# Side-chain preferences of a minibinder directed at a Ner winged helix-turn-helix protein

The surface covered by the binder is largely helical, a patch of aliphatic and aromatic side chains bordered by charged and polar groups. It belongs to a Ner winged helix-turn-helix DNA-binding domain-containing protein from Alphaproteobacteria, and the sequence used may represent a single domain. All structures and binding effects described here are computed estimates that have not been tested by experiment.

Target sequence: MQIRTEDIPKEPAVRRAWVIYQLKIRGVTLAAIGRDEGVSANAVANALLNPSSYLEEAIARRLDLTARQLFAERFNRAGERINQTKPRNRISPAPAHNVHFAGVR

Starting binder, 87 residues: GKEEEMKKLFERYKKFAKELLEYVRKGELPLEQAEYDVKDVSKDIIYEEYVEDGDEEIKKLFEELLKDYDEFIEKELKELLKELEEQ

Backbone model:
Amino acid sequence: MQIRTEDIPKEPAVRRAWVIYQLKIRGVTLAAIGRDEGVSANAVANALLNPSSYLEEAIARRLDLTARQLFAERFNRAGERINQTKPRNRISPAPAHNVHFAGVR
Amino acid sequence: GKEEEMKKLFERYKKFAKELLEYVRKGELPLEQAEYDVKDVSKDIIYEEYVEDGDEEIKKLFEELLKDYDEFIEKELKELLKELEEQ
């Protein structure tokens, strides 16, 4: 189940569905990743569409990838992140006003 | 409250599902990957967020909204499959 970087979809919505399916094949749920990282499954799913520095690494690690390989557009040529996000490291219900489906928008 | 939030999340999942199915129409996303996301993962996320620790009222509302959501998804998939067959 090795992933080639050219096989990774570039469109965020497509990539989300693709990543979720790759995790399914490996028997890994977003909830399991969330439990490991102390966040909800919704927060993990949101990281597939919006930048989240350490959730990206947690997700990519389950596919034997780095965050830079999986979410290439979120890094510059020097390998530095170009999109900063607020920390979302608490386990909580998603706030009604700020929560999107991972995959909406 | 939680009830209103859950209703809004199901509606947003409907919009997301339509977006994913458009990528399937374009040949940019395999159907089975879209189906898994919209049928299984979306439901699991909502369940964990609102229902897992919720009271009976929330659980009952979830089942009602889920039935509506499932009907919506099946209708969209039926339409998509009809279109793909006619190509």

The binder meets the target with two helices and the loop between them. From helix 1, Phe16, Leu20 and Tyr23 reach the target segment running from Glu11 to Ala17, as does Leu29 from the loop. From helix 2, Glu32, Gln33, Tyr36, Asp37 and Val41 cover the target helix between Arg16 and Lys24. Further along, binder Ile45 rests against target Asn42, and binder Glu48 hydrogen-bonds to the backbone of target Ala41.

Each step makes one binder mutation in the parent sequence, meaning the best design up to that point, and is judged against it.

## Step 1: Leu29Gly

Variant Leu29Gly is predicted to be strongly affinity-lowering. In the parent sequence, this loop leucine lies against target Val14 and Ala17, whereas the variant cannot be placed on the target with confidence. Glycine removes the nonpolar side chain and makes the backbone more flexible. Either change could contribute, but the uncertain structure cannot distinguish them. Leucine is retained.

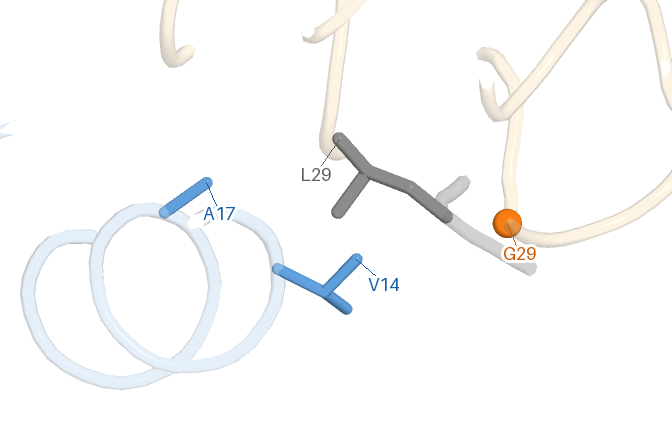
Leu29Gly laid onto the parent pose near target Val14 and Ala17, with the old side chain in gray, the new residue in orange and target residues in blue. Throughout, dashed lines are the polar contacts of just the one model drawn; some don't hold up in repeat predictions, and the text doesn't count them.

## Step 2: Phe16Ser

Modeled engagement of the target by the Phe16Ser variant persists essentially unchanged. The helix 1 phenylalanine touches target Arg16 and Val104, while serine forms no lasting contact. The ring therefore seems to contribute little in this background, despite its size and its place at the interface. The mutation is not carried forward.

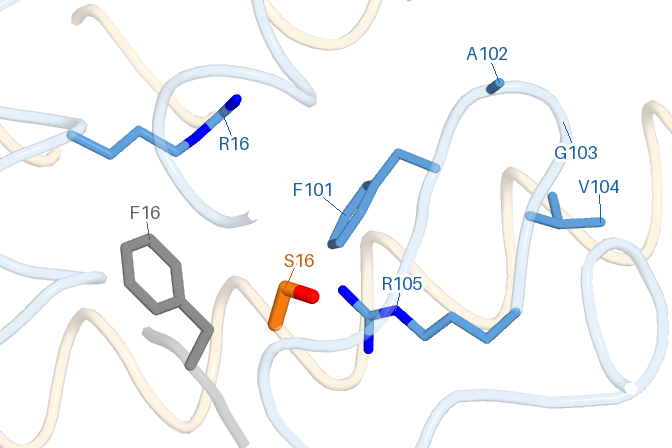
Phe16Ser with target Arg16 and the segment from Phe101 to Arg105.

## Step 3: Leu29Glu

Under Leu29Glu, predicted affinity for the target goes down sharply. The leucine contacts with target Val14 and Ala17 again give way to a complex with no reliable arrangement. Glutamate offers a substantial side chain, but its carboxylate is poorly suited to a nonpolar patch. Taken with the glycine result, this suggests that the loop position needs hydrophobic bulk. Leucine stays.

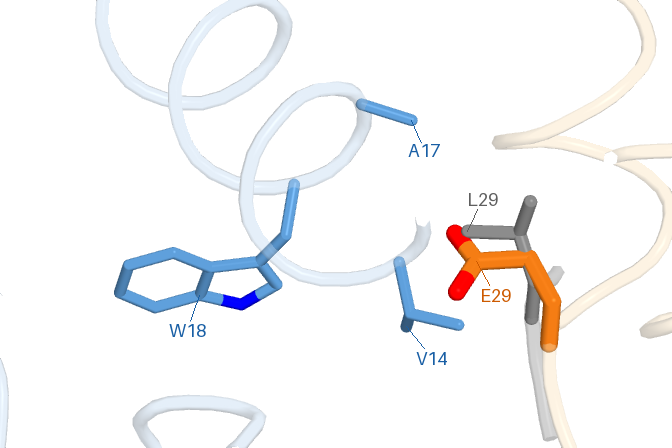
Leu29Glu laid onto the parent pose, with target Val14, Ala17 and Trp18.

## Step 4: Leu9Trp

With Leu9Trp, computed binding comes out about equal to that of the parent sequence. The helix 1 leucine has no consistent target partner, whereas the larger tryptophan reaches target Asn42 and Pro93 as the binder changes position. These added contacts bring no evident net benefit, and the mutation is set aside.

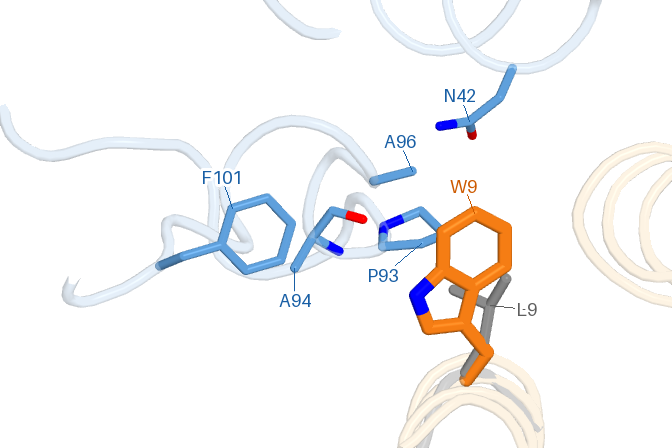
Leu9Trp with target Asn42, Pro93, Ala94, Ala96 and Phe101.

## Step 5: Glu5Ala

For Glu5Ala, predicted binding stays put. Neither glutamate nor alanine maintains contact with the target from this site near the start of helix 1, which is consistent with the charge being dispensable. The parent sequence is unchanged.

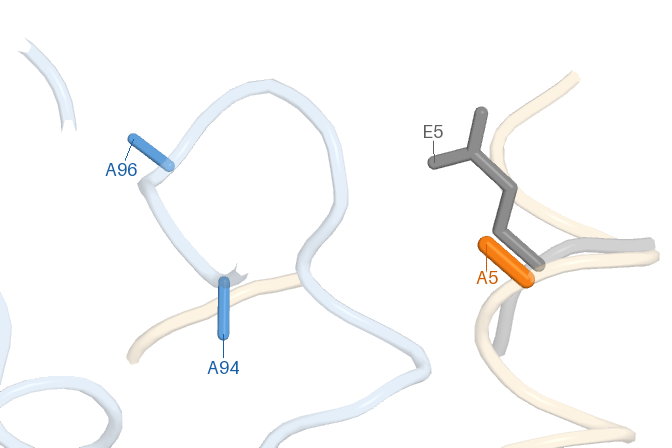
Glu5Ala with target Ala94 and Ala96.

## Step 6: Val41Phe

The Val41Phe variant is expected to bind the target less well. Valine in helix 2 sits against target Ile20, and phenylalanine keeps that contact while extending to target Leu30 and Ala45. The contacts alone do not explain the decline, although the rigid ring may be too large to fit comfortably here. Valine is kept.

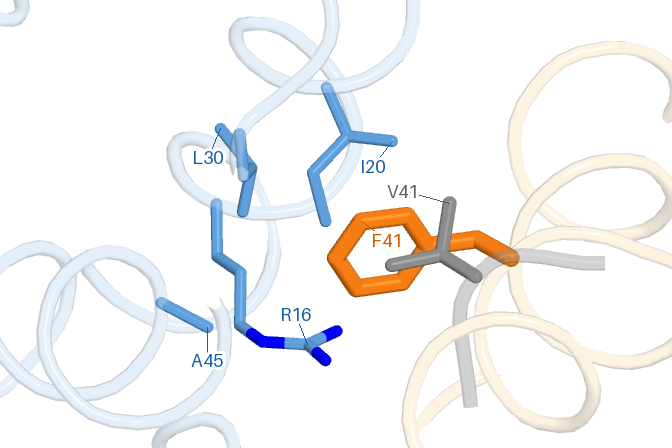
Val41Phe with target Arg16, Ile20, Leu30 and Ala45.

## Step 7: Glu49Lys

Variant Glu49Lys is predicted to be affinity-preserving. The helix 2 glutamate only grazes target Ser40 and Asn42, and lysine makes a similarly marginal approach to Asn42. Tolerance of a full charge reversal argues against an important electrostatic role at this edge of the interface. The mutation is not adopted.

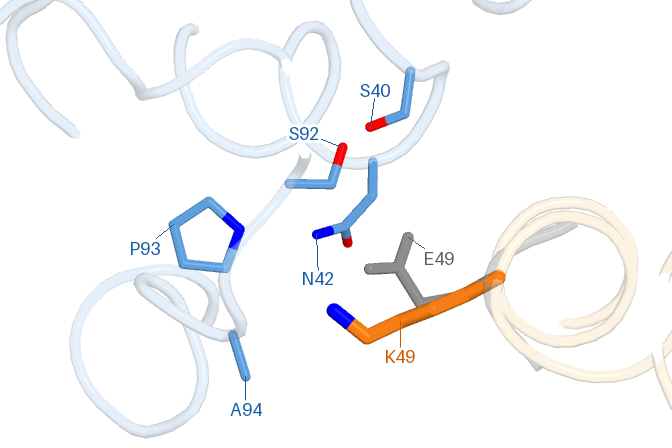
Glu49Lys with target Ser40, Asn42, Ser92, Pro93 and Ala94.

## Step 8: Tyr50Glu

Computed engagement of the target by the Tyr50Glu variant remains much the same. Neither side chain at this helix 2 position has a stable target contact. In the variant, neighboring binder Glu49 gains a hydrogen bond to target Ser40 and settles against target Asn42. Such polar interactions compete with water, which may be why they yield no advantage. Tyrosine remains.

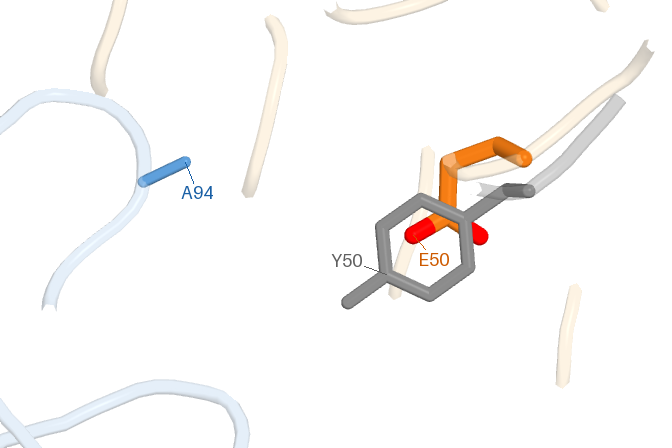
Tyr50Glu with target Ala94.

## Step 9: Gln33Tyr

Under Gln33Tyr, predicted affinity for the target goes up. This helix 2 position lies against target Trp18 and Tyr21 both before and after the mutation, so the gain probably reflects the quality of the fit. A broad, flat ring can complement these aromatic residues better than a flexible polar amide, and it has less conformational freedom to lose on binding. Gln33Tyr is incorporated into the parent sequence.

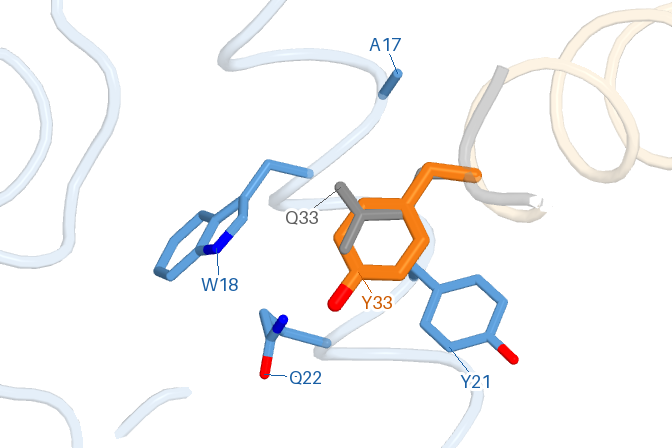
Gln33Tyr with target Ala17, Trp18, Tyr21 and Gln22.

## Step 10: Arg12Asn

With Arg12Asn, modeled binding comes out level with that of the parent sequence, which now carries Tyr33. The helix 1 arginine merely brushes target Phe101, while asparagine meets target Pro93 in an altered pose. Neither peripheral contact appears preferable to the other, and arginine is retained.

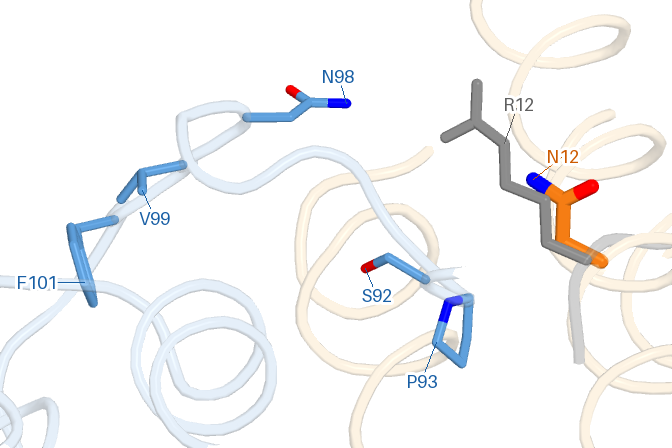
Arg12Asn with target Ser92, Pro93, Asn98, Val99 and Phe101.

## Step 11: Val41Phe in the Tyr33 background

For Val41Phe in this background, predicted binding goes down. The ring preserves the valine contact with target Ile20 and adds target Leu30, but the binder moves. Binder Ile45 gains contact with target Ala41, while binder Leu20 leaves target Ala13 and binder Glu48 loses its hydrogen bond to the target Ala41 backbone. A decline in both backgrounds supports the inference that phenylalanine is too bulky for this site. Valine is again kept.

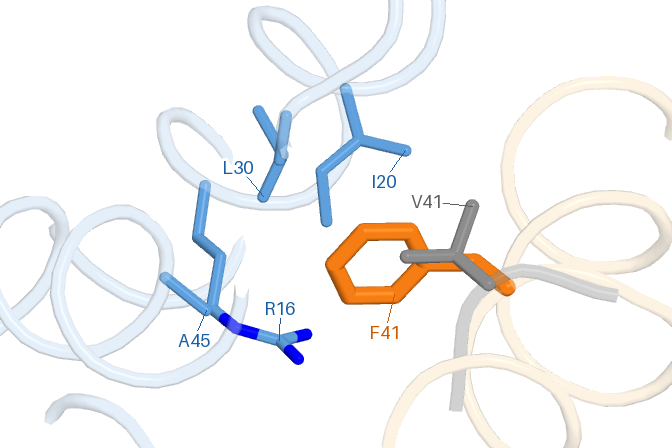
Val41Phe in the Tyr33 background, with target Arg16, Ile20, Leu30 and Ala45.

## Step 12: Tyr36Arg

The Tyr36Arg variant is expected to bind the target far more weakly. The helix 2 tyrosine spans target Ile20, Tyr21 and Lys24, whereas arginine retains Tyr21 and Lys24 but misses Ile20. Binder Leu20 also separates from target Ala17, although binder Ile45 picks up target Ala41. Reduced nonpolar coverage of the target helix is a likely cause, perhaps compounded by a positive charge beside target Lys24. The mutation is rejected.

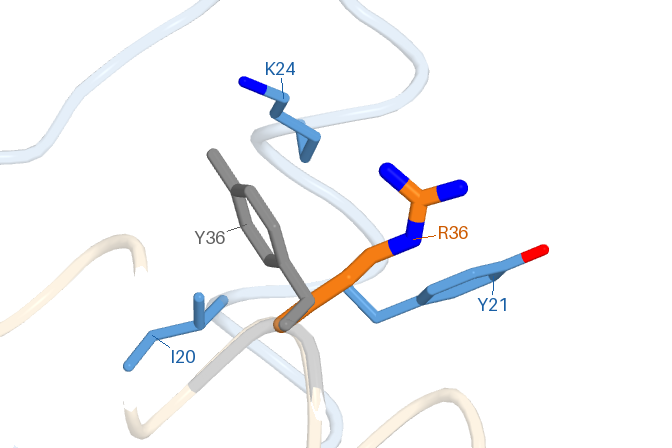
Tyr36Arg with target Ile20, Tyr21 and Lys24.

## Step 13: Tyr23Ile

Variant Tyr23Ile is predicted to be severely affinity-lowering. The helix 1 tyrosine rests against target Glu11 and Val14 and hydrogen-bonds to Glu11. Isoleucine reaches only Val14, the binder is repositioned, and binder Leu29 loses its own contact with that target valine. The shorter, branched side chain may be unable to fill the space of the ring or to support the neighboring loop contact. Tyrosine stays.

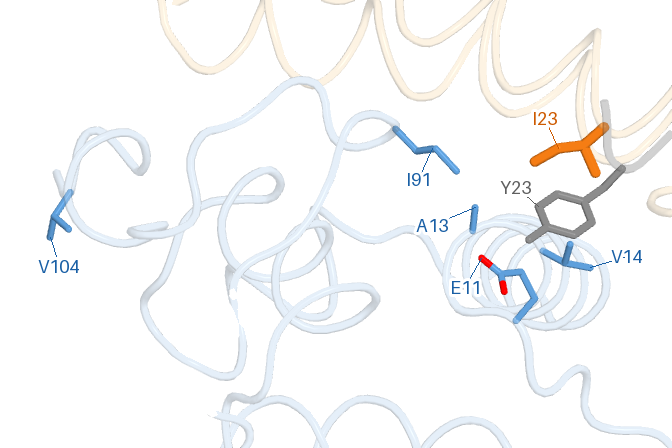
Tyr23Ile with target Glu11, Ala13, Val14, Ile91 and Val104.

## Step 14: Tyr23Phe

Predicted engagement of the target by the Tyr23Phe variant persists at about the same level. Phenylalanine gives up the hydrogen bond to target Glu11 but still lies against target Glu11 and Val14, despite a change in pose. Set beside isoleucine, this result suggests that the aromatic ring supplies the useful interaction and the hydroxyl adds little. With no improvement, the parent sequence stands.

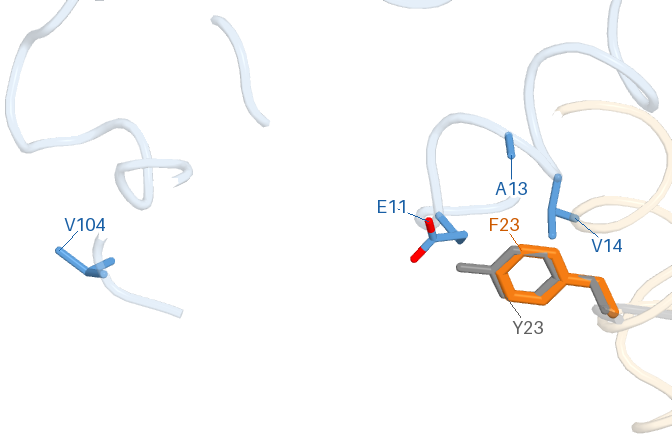
Tyr23Phe with target Glu11, Ala13, Val14 and Val104.

## Step 15: Tyr36Gln

Under Tyr36Gln, computed affinity for the target goes down steeply. Like arginine, glutamine maintains contact with target Tyr21 and Lys24 but loses target Ile20. The binder shifts, its Leu20 leaving target Ala17 and its Tyr23 gaining target Ala13. Because glutamine is neutral, charge repulsion cannot account for both results, and the shared loss of the ring and its nonpolar contacts is the more plausible explanation. Tyrosine is retained.

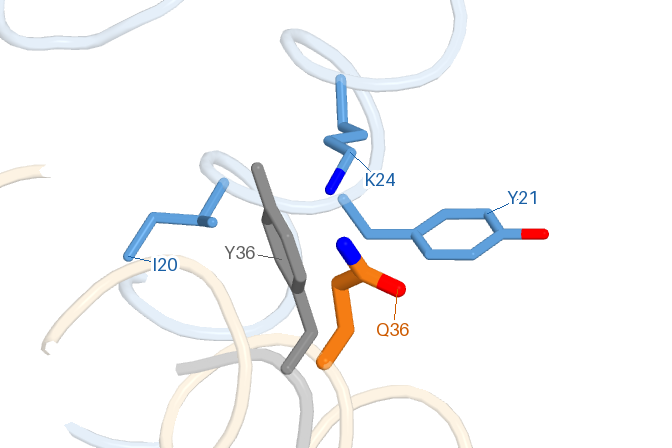
Tyr36Gln with target Ile20, Tyr21 and Lys24.

## Step 16: Glu49Gln

With Glu49Gln, predicted binding comes out about equal to that of the parent sequence. Glutamate here skims target Ser40, Asn42 and Ala94, and glutamine makes similarly faint contact with target Ser40, Asn42 and Val99. Removing the charge thus appears to matter as little as reversing it. The mutation is not carried forward.

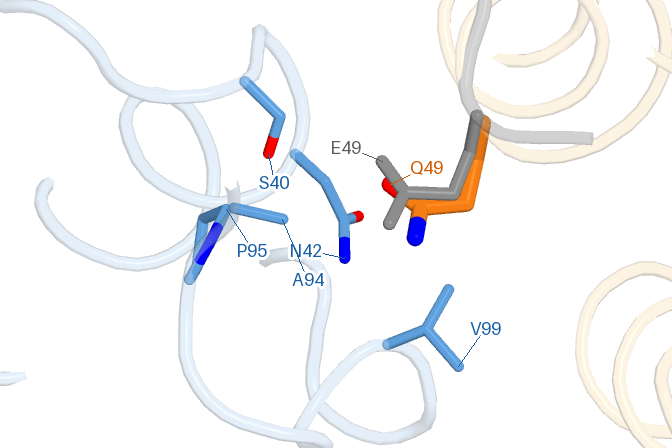
Glu49Gln with target Ser40, Asn42, Ala94, Pro95 and Val99.

## Step 17: Asp37Phe

For Asp37Phe, modeled binding goes up. The helix 2 aspartate forms a salt bridge with target Arg16, whereas phenylalanine lies against both that arginine and target Ile20. As the binder resettles, its Phe16 reaches target Leu49, its Tyr33 hydrogen-bonds to target Gln22, and its Leu20 loses target Ala13.

A salt bridge must repay the cost of removing water from its charges, so a ring that covers arginine and an adjacent hydrophobic residue can plausibly be worth more. The accompanying contact changes may also contribute. Asp37Phe joins the parent sequence.

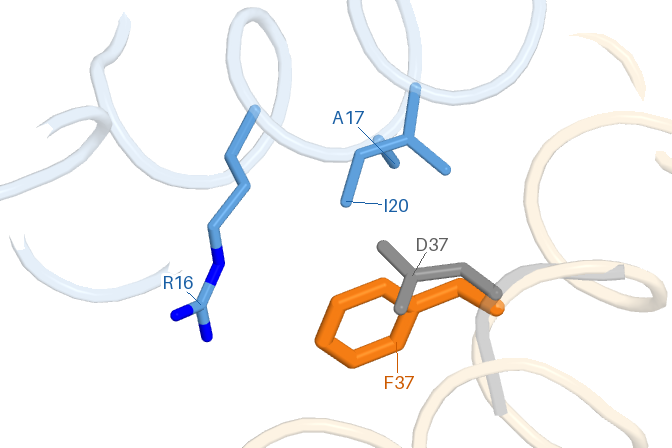
Asp37Phe with the previous binder laid onto the new pose, showing target Arg16, Ala17 and Ile20.

## The Gln33Tyr/Asp37Phe design

The best design overall is Gln33Tyr/Asp37Phe. It is predicted to bind far better than the starting binder, and its interface is modeled with confidence.

Final sequence: GKEEEMKKLFERYKKFAKELLEYVRKGELPLEYAEYFVKDVSKDIIYEEYVEDGDEEIKKLFEELLKDYDEFIEKELKELLKELEEQ

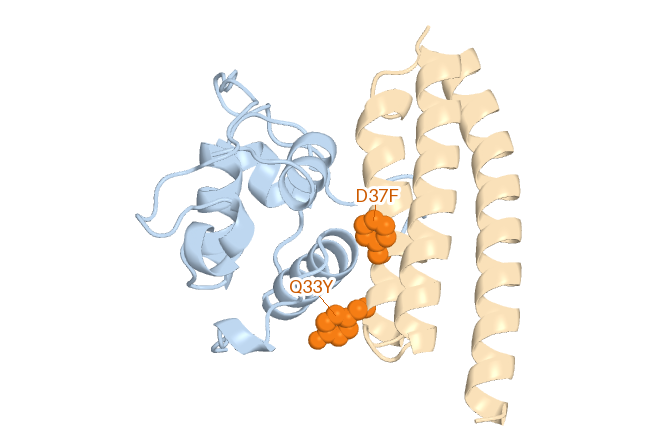
The whole Gln33Tyr/Asp37Phe complex, with the target in pale blue, the binder in pale orange and the mutated side chains as orange spheres.

## What the target favors in a binder

The predictions favor aromatic and aliphatic coverage of the target helix from Val14 to Lys24. On binder helix 2, this means Tyr33 against target Trp18 and Tyr21, Tyr36 across target Ile20, Tyr21 and Lys24, and Phe37 against target Arg16 and Ile20. At each of these positions the ring is preferred to the polar or charged alternatives examined, even one that forms a salt bridge. Around target Val14, the models favor a ring at binder position 23, either tyrosine or phenylalanine, together with hydrophobic leucine at binder position 29.

The mutations examined at binder positions 5, 9, 12, 16, 49 and 50 make little predicted difference, although position 16 is tested only before it gains contact with target Leu49. The binder residues that the predictions advise against are glycine or glutamate at 29, isoleucine at 23, arginine or glutamine at 36, and phenylalanine at 41, where compact valine is favored even though the larger ring touches more of the target.